The target is the delta subunit of bacterial ATP synthase, which helps link the enzyme's catalytic head to its peripheral stalk.

Target sequence: MVEQKVSSRYAKALYGIAVQFDSVEKVYADMLNVQRTISSNSELLNFIKSPVINHRKKEAIFDEIFTNQIGETTLEFIKLLAHKQREWLILSIIRQFEIIYNRENNIVEATITTAREMDEATKANVLAGLTKSTEKKIKPTFVINPSIKGGIMVRIADKVFDASISNKLENLRVRLKETLDVEIN

The site is helical. Target residues Val6, Tyr10, Ala13, Leu14, Gly16, Ile17, Phe21, Phe77 and Leu80 form its largely nonpolar part, alongside basic Arg9, Lys84 and Arg86, acidic Glu72 and Glu76, and polar Gln20 and Thr73. The binder is a 63-residue minibinder with two helices.

Starting design: MSKKKFSTKERLKILRAQLEEMIDAIDEDDYDADELDDIKEFIREQFEREIRRLEEEAEEEEQ

Computed backbone of the complex, before any changes:
């Protein structure tokens, strides 16, 4: 996808700067702050995506909202996007930055789907199993889908793994480890 | 990391070399020319900010 490729390039540039100046954690936190602010406010999202609003006005709004909320590097970055009329890509760029960050920090995103809400002990056991199986840090999203017949479905990238009992969980852990080593590496 | 102390002038030379290395490392395959210019401009400005800070530090040390 052309948009994804463009977004990846901007994200890579920002990540490289963040590494250079030992600010990766700060810049990542800033990017998440920007993402949350835009995603939680449909009027701001529409403002950013509007092709008829002047880029200087978009820059001024970013200053107004984000000054004292994010660091100088991240603020300058999003203002550059507005100046160059690339601001409509900002959420895609943040997503690409997150992908780079996760890769560099040995983090995998996992969607864990169950028919009913799990208690906290069960969630902890599932996460411990996934961590052991993948040897990676797990960033979980827990989803309730009553349409599944029971058990636990784990989605990592495009792969779906199904487990329902303790013996099946151990088999899932083995399969996950083998699959992730091949596809992620 | 070992405790190696660089003079401010040495730090400026290292920083300028790092800027050129980062610019040279950009993969220029199939780039939109404007996109490439944007990315290089952003990188240069980030380094220039730190260079200005170090130059001010060097001036204060001379006084």
């Amino acid at each position: 996808m052309v948009e994804q490729k463009v977004s990846s390039r901007y994200a890579k540039a920002l990540y490289g700067i963040a590494v250079q100046f030992d600010s990766v954690e700060k810049v990542y936190a800033d990017m998440l702050n920007v993402q949350r602010t835009i995603s939680s406010n449909s009027e701001l999202l529409n403002f950013i995506k509007s092709p008829v609003i002047n880029h200087r006005k978009k820059e001024a709004i970013f200053d107004e909202i984000f000054t004292n909320q994010i660091g100088e590097t991240t603020l300058e970055f999003i203002k550059l996007l507005a100046h160059k009329q690339r601001e409509w890509l900002i959420l895609s760029i943040i997503r690409q930055f997150e992908i780079i960050y996760n890769r560099e920090n040995n983090i995998v995103e996992a969607t864990i789907t169950t028919a009913r809400e799990m208690d906290e002990a069960t969630k902890a056991n599932v996460l411990a199993g996934l961590t052991k199986s993948t040897e990676k840090k797990i960033k979980p999203t827990f989803v309730i889908n009553p349409s599944i017949k029971g058990g636990i479905m784990v989605r990592i990238a495009d792969k779906v793994f199904d487990a329902s009992i303790s013996n099946k969980l151990e088999n899932l852990r083995v399969r996950l480890k083998e699959t992730l080593d091949v596809e992620i590496n | 990391m070992s405790k190696k102390k660089f003079s401010t002038k040495e730090r400026l030379k290292i920083l300028r070399a790092q800027l050129e290395e980062m610019i040279d490392a950009i993969d220029e395959d199939d780039y939109d020319a404007d996109e490439l210019d944007d990315i290089k401009e952003f990188i240069r400005e980030q380094f220039e900010r730190e260079i200005r800070r170090l130059e001010e530090e060097a001036e204060e040390e001379e006084q």

Every structure here, and every gain, loss or lack of change, is computed rather than measured. All mutations are in the binder.

## Variant 1

Problem: What happens when the starting design receives Thr8→Leu, Gln18→Thr and Met22→Phe in helix 1, plus Glu48→Gln in helix 2?

Solution: The variant is predicted to bind far worse and is dropped. Originally Gln18 hydrogen-bonds to target Gln20 and Met22 packs against it, while Thr8 and Glu48 have no steady partner. The variant cannot be placed reliably, and no single mutation can be blamed.

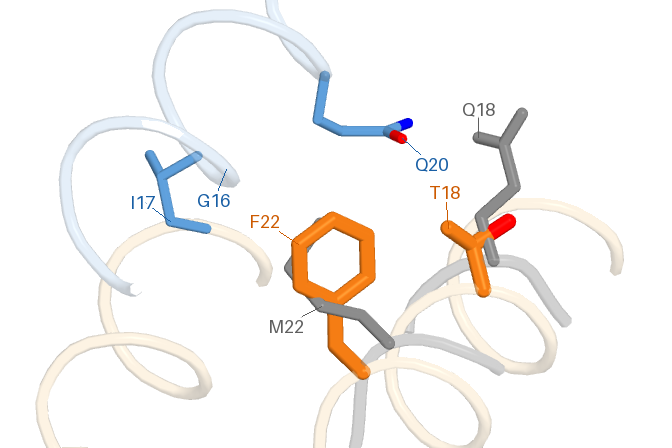
Met22→Phe and Gln18→Thr near target Gly16, Ile17 and Gln20, with old side chains gray, new ones orange and target residues blue. Each close-up shows one of several predicted models, with close polar atoms joined by dashes; the text follows the consensus of the predictions, so the two can differ.

## Variant 2

Problem: How does Met22→Asn fare alone?

Solution: It is predicted to be deleterious, so methionine stays. Met22 rests against target Gln20, which asparagine hardly reaches. The shorter, more polar side chain probably covers this surface less well.

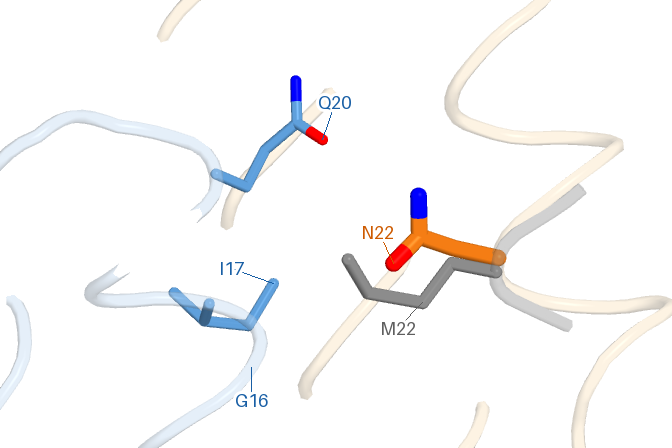
Met22→Asn beside target Gly16, Ile17 and Gln20.

## Variant 3

Problem: Helix 2 takes Phe42→Trp, Ile43→Lys, Gln46→Thr and Arg49→Lys. What follows?

Solution: This variant comes out far behind in the prediction and is discarded. Phe42 had packed against target Leu14, Ile17, Phe77 and Leu80, and Ile43 against Ile17. Gln46 had hydrogen-bonded to target Thr73 and Glu76, and Arg49 had formed salt bridges with Glu72 and Glu76. No dependable binding mode remains. Extra bulk, charge beside a nonpolar patch or lost polar bonds could each contribute.

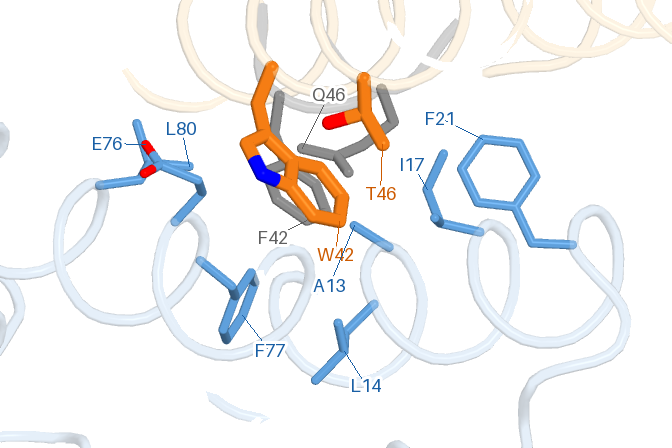
Phe42→Trp and Gln46→Thr with target Leu14, Ile17, Glu76, Phe77 and Leu80.

## Variant 4

Problem: What is the effect of Tyr31→His in the loop, with Glu35→Leu, Phe42→Ala and Phe47→Ala in helix 2?

Solution: The set is predicted to be severely damaging and is not kept. Tyr31 had leaned on target Arg9, Glu35 had paired with its charge, and Phe42 and Phe47 had both contacted target Ile17 and nearby nonpolar residues. The variant's position is uncertain. Losing those rings and the salt bridge is a plausible cause, though their shares are unknown.

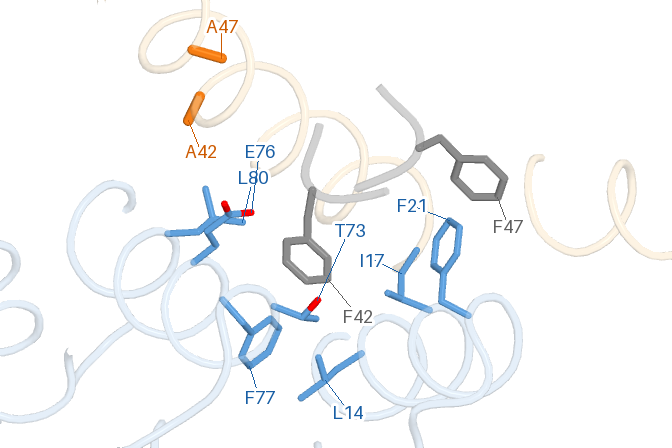
Phe42→Ala and Phe47→Ala, overlaid on the earlier design's pose, with target Leu14, Ile17, Phe21 and Phe77.

## Variant 5

Problem: Does Glu61→Ala, near the end of helix 2, matter?

Solution: It is predicted to be neutral and is not adopted. Neither side chain steadily touches the target, which may explain the tolerance, although binder Leu15 loses its contact with target Phe21.

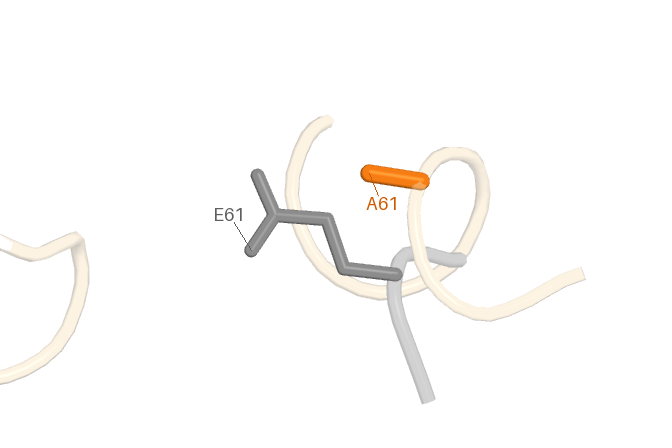
Glu61→Ala, with no target residue near enough to draw.

## Variant 6

Problem: What does Gln46→Lys do in helix 2?

Solution: The variant is predicted to bind worse, so glutamine stays. Lysine keeps the contact with target Ile17 and the hydrogen bond to Thr73, and reaches Phe21, but loses the bond to Glu76. Binder Arg49 also loses its bond to target Thr73, and binder Glu50 approaches the like-charged target Glu72. New salt bridges, from binder Asp38 and Arg53 to target Arg86 and Glu72 respectively, apparently do not compensate.

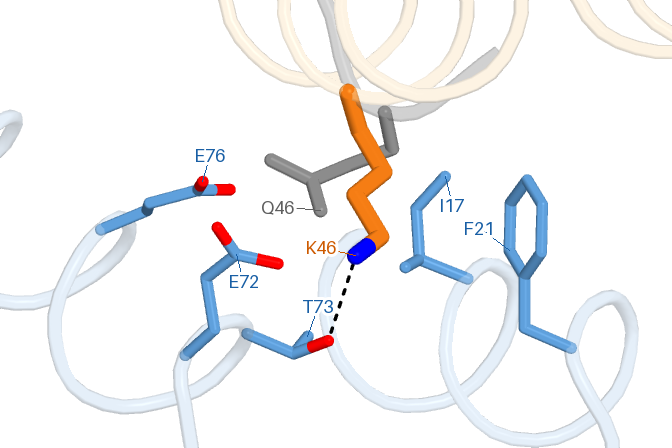
Gln46→Lys among target Ile17, Phe21, Glu72, Thr73 and Glu76.

## Variant 7

Problem: How does Leu36→Ala, early in helix 2, compare?

Solution: It comes out ahead in the prediction, giving the best design so far. Neither residue has a steady target contact, so the contacts do not explain the gain. Alanine may suit the binder's own fold.

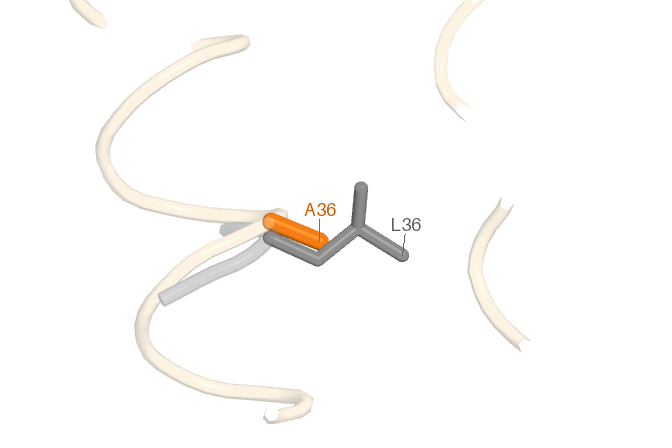
Leu36→Ala, with no target residue close enough to show.

## Variant 8

Problem: With Ala36 in place, what comes of Asp38→Gln in helix 2?

Solution: The mutation is predicted to be deleterious and is left out. Like aspartate, glutamine hydrogen-bonds to target Tyr10 and packs against Lys84, but being neutral it cannot form the salt bridge to that lysine. The charge therefore seems to matter.

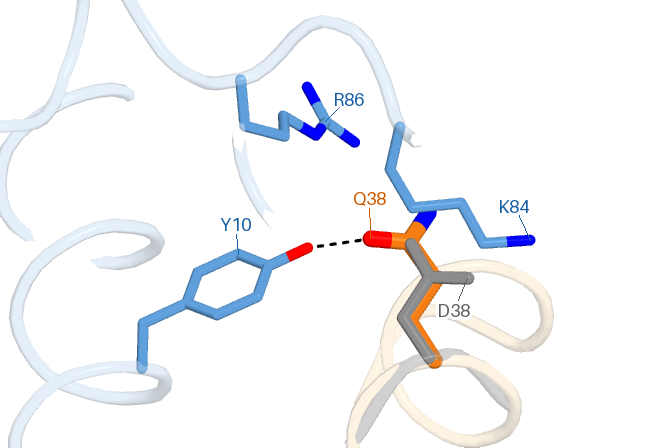
Asp38→Gln beside target Tyr10, Lys84 and Arg86.

## Variant 9

Problem: And Ile39→Glu, one position along?

Solution: Predicted binding is far worse, and isoleucine stays. Ile39 nestles against target Arg9, Tyr10 and Ala13, whereas the glutamate variant has no reliable placement. Despite the nearby arginine, this spot probably needs nonpolar packing, and burying a carboxylate is costly.

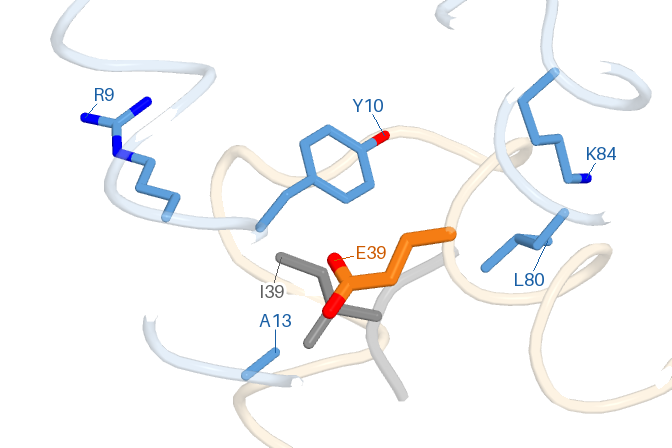
Ile39→Glu, overlaid on the earlier design's pose, with target Arg9, Tyr10 and Ala13.

## Variant 10

Problem: What results from Phe6→Tyr and Asp32→Pro in loops, with Ala33→Glu and Glu45→Met in helix 2?

Solution: Together they are predicted to be advantageous, and all carry forward in the best design so far. Met45 packs against target Glu76, where Glu45 had brought a like charge close. Pro32 rests on target Arg9, which Asp32 only grazed. Positions 6 and 33 remain without steady contacts.

Elsewhere, binder Asp34 gains a salt bridge to target Arg86 and binder Glu41 packs against target Leu80, while binder Asp30 loses its backbone hydrogen bond to target Arg9. Relief of repulsion is a reasonable explanation, but no mutation is tested alone.

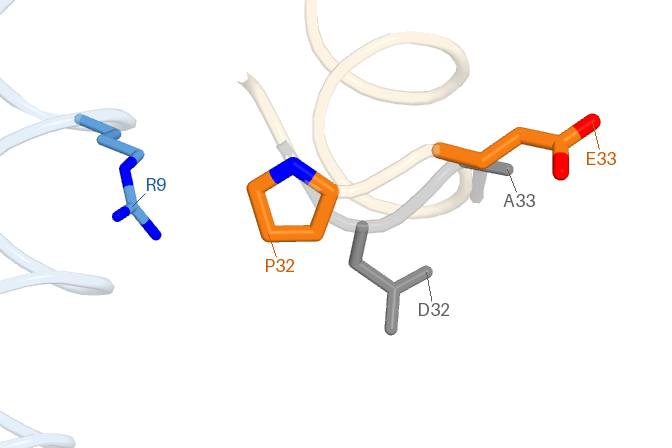
Asp32→Pro and Ala33→Glu near target Arg9.

## Variant 11

Problem: How does that design respond to Pro32→Arg in the loop, plus Asp38→Gln, Ile43→Leu and Arg49→Leu in helix 2?

Solution: The variant falls far behind in the prediction and is set aside. Pro32 and Ile43 had packed against target Arg9 and Ile17, and no trustworthy complex now emerges. Neutral side chains cannot replace the salt bridges from Asp38 to target Lys84 or from Arg49 to target Glu72 and Glu76. Asp38→Gln was unfavorable alone, but may be only part of this larger loss.

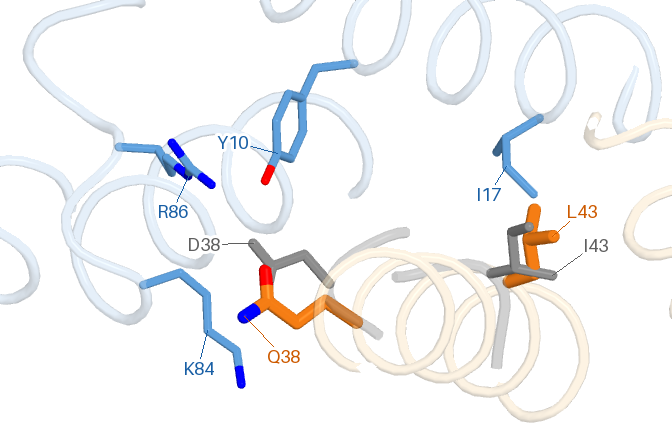
Asp38→Gln and Ile43→Leu, overlaid on the earlier design's pose, with target Tyr10, Ile17, Lys84 and Arg86.

## Variant 12

Problem: What does Gln18→Ile do in helix 1?

Solution: It is predicted to be strongly deleterious and is rejected. Isoleucine touches target Gln20, but its side chain cannot make glutamine's hydrogen bond. Binder Met22 also loses target Gln20, and binder Asp38 its salt bridge to target Lys84. Packing seems a poor substitute for the polar bond.

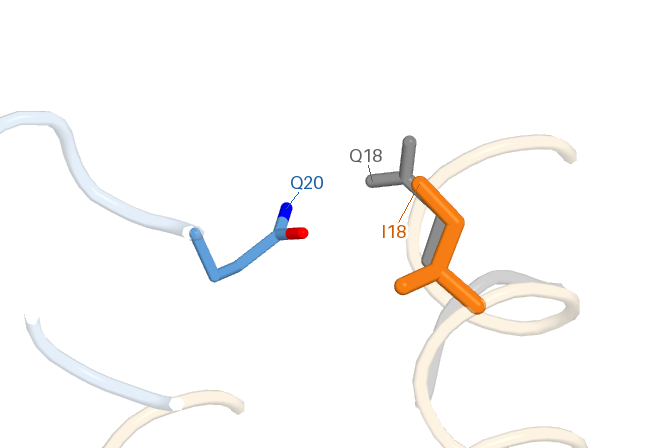
Gln18→Ile beside target Gln20.

## Variant 13

Problem: How does Phe42→Ile fare in helix 2?

Solution: The variant is predicted to bind far worse, so phenylalanine stays. Isoleucine still meets target Phe77 and Leu80 and picks up Tyr10, but loses Leu14 and Ile17. Binder Met22 shifts from target Gln20 to Gly16 and Ile17, and binder Ile39 loses target Ala13. The smaller, branched side chain probably cannot span the patch as a ring does.

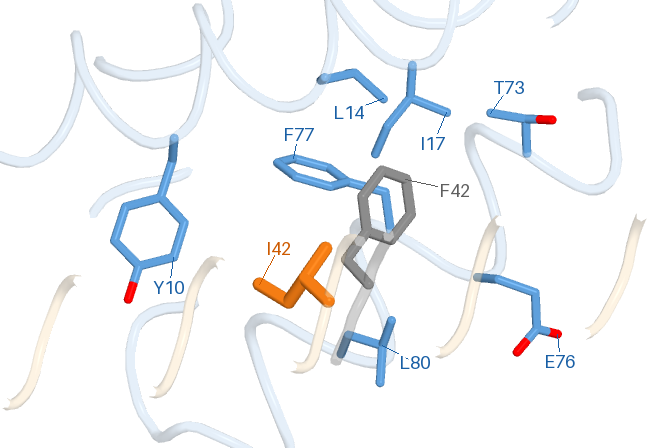
Phe42→Ile among target Tyr10, Leu14, Ile17, Phe77 and Leu80.

## Variant 14

Problem: What happens with Gln18→Thr alone?

Solution: It comes out behind in the prediction and is not kept. Threonine scarcely touches target Gln20, so the hydrogen bond disappears, as does binder Met22's contact there. Taken with the isoleucine variant, this suggests position 18 needs length as well as polarity.

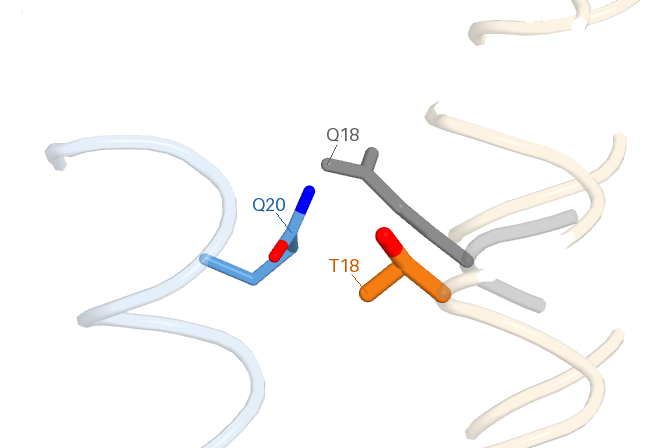
Gln18→Thr beside target Gln20.

## Variant 15

Problem: What is the effect of Asp29→Met in the loop between the helices?

Solution: It is predicted to be beneficial and joins the best design so far. Neither residue contacts the target steadily, and binder Pro32 even loses its packing against target Arg9. The contacts leave this gain unexplained.

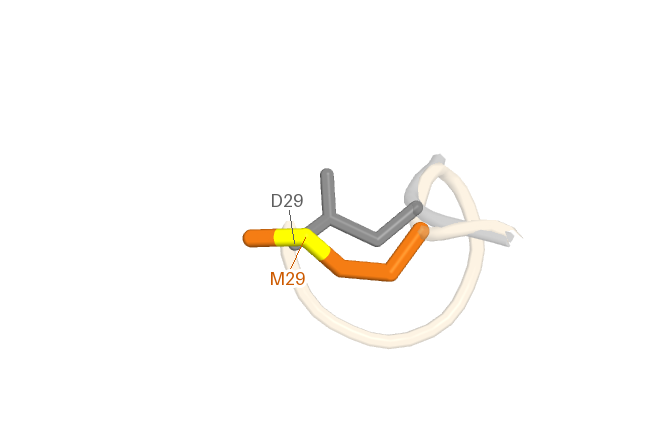
Asp29→Met, with no target residue within drawing range.

## Variant 16

Problem: With Met29 in place, how does Phe42→Leu compare?

Solution: It is predicted to be highly damaging, and phenylalanine remains. Leucine keeps target Ile17, Phe77 and Leu80 but misses Leu14, while binder Phe47 loses target Ile17. Binder Met22 gains target Gly16, and binder Asp38 a salt bridge to target Arg86, apparently to little avail. Both aliphatic replacements at position 42 lose target Leu14, suggesting that the ring's reach matters.

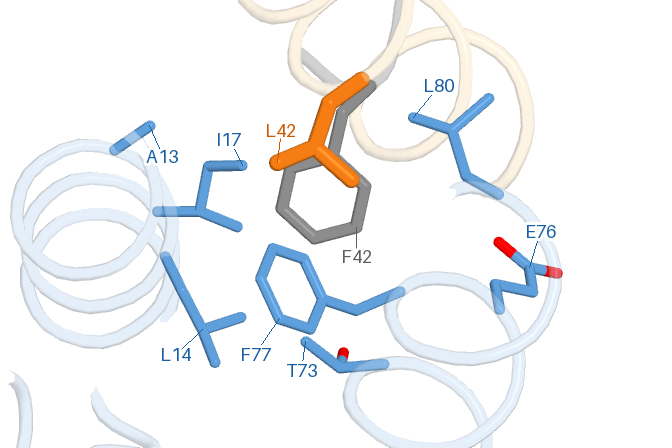
Phe42→Leu among target Leu14, Ile17, Phe77 and Leu80.

## What the predictions favor

The best design overall is variant 15, carrying Phe6→Tyr, Asp29→Met, Asp32→Pro, Ala33→Glu, Leu36→Ala and Glu45→Met. It is predicted to bind far better than the start, with a confidently modelled interface.

Final design: MSKKKYSTKERLKILRAQLEEMIDAIDEMDYPEDEADDIKEFIRMQFEREIRRLEEEAEEEEQ

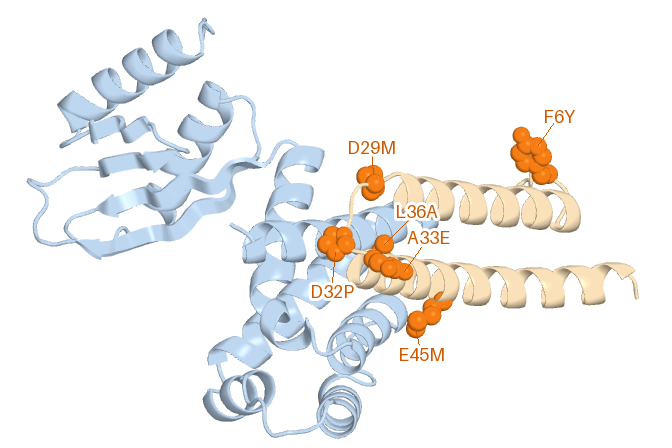
The final complex, with the target pale blue, the binder pale orange and side chains that differ from the start as orange spheres.

The predictions favor a nonpolar center on binder helix 2: phenylalanine at 42 spanning target Leu14, Ile17, Phe77 and Leu80, and isoleucine at 39 against Tyr10 and Ala13. Binder Ile43 and Phe47 extend this packing over target Ile17, though neither is tested alone.

Around it, they favor matched polar partners. Binder Asp38 pairs with target Lys84, and the acidic binder residues 34, 35 and 41 meet target Arg86, Arg9 and Lys84. Binder Gln46 and Arg49 bond to target Thr73 and Glu76, with Arg49 also reaching Glu72, and uncharged Met45 may suit that acidic edge. Helix 1 needs a long hydrogen-bonding side chain at 18 for target Gln20.

The predictions argue against smaller aliphatic residues at binder position 42, an acid at 39, loss of charge at 38, lysine at 46, asparagine at 22, and short or nonpolar replacements at 18.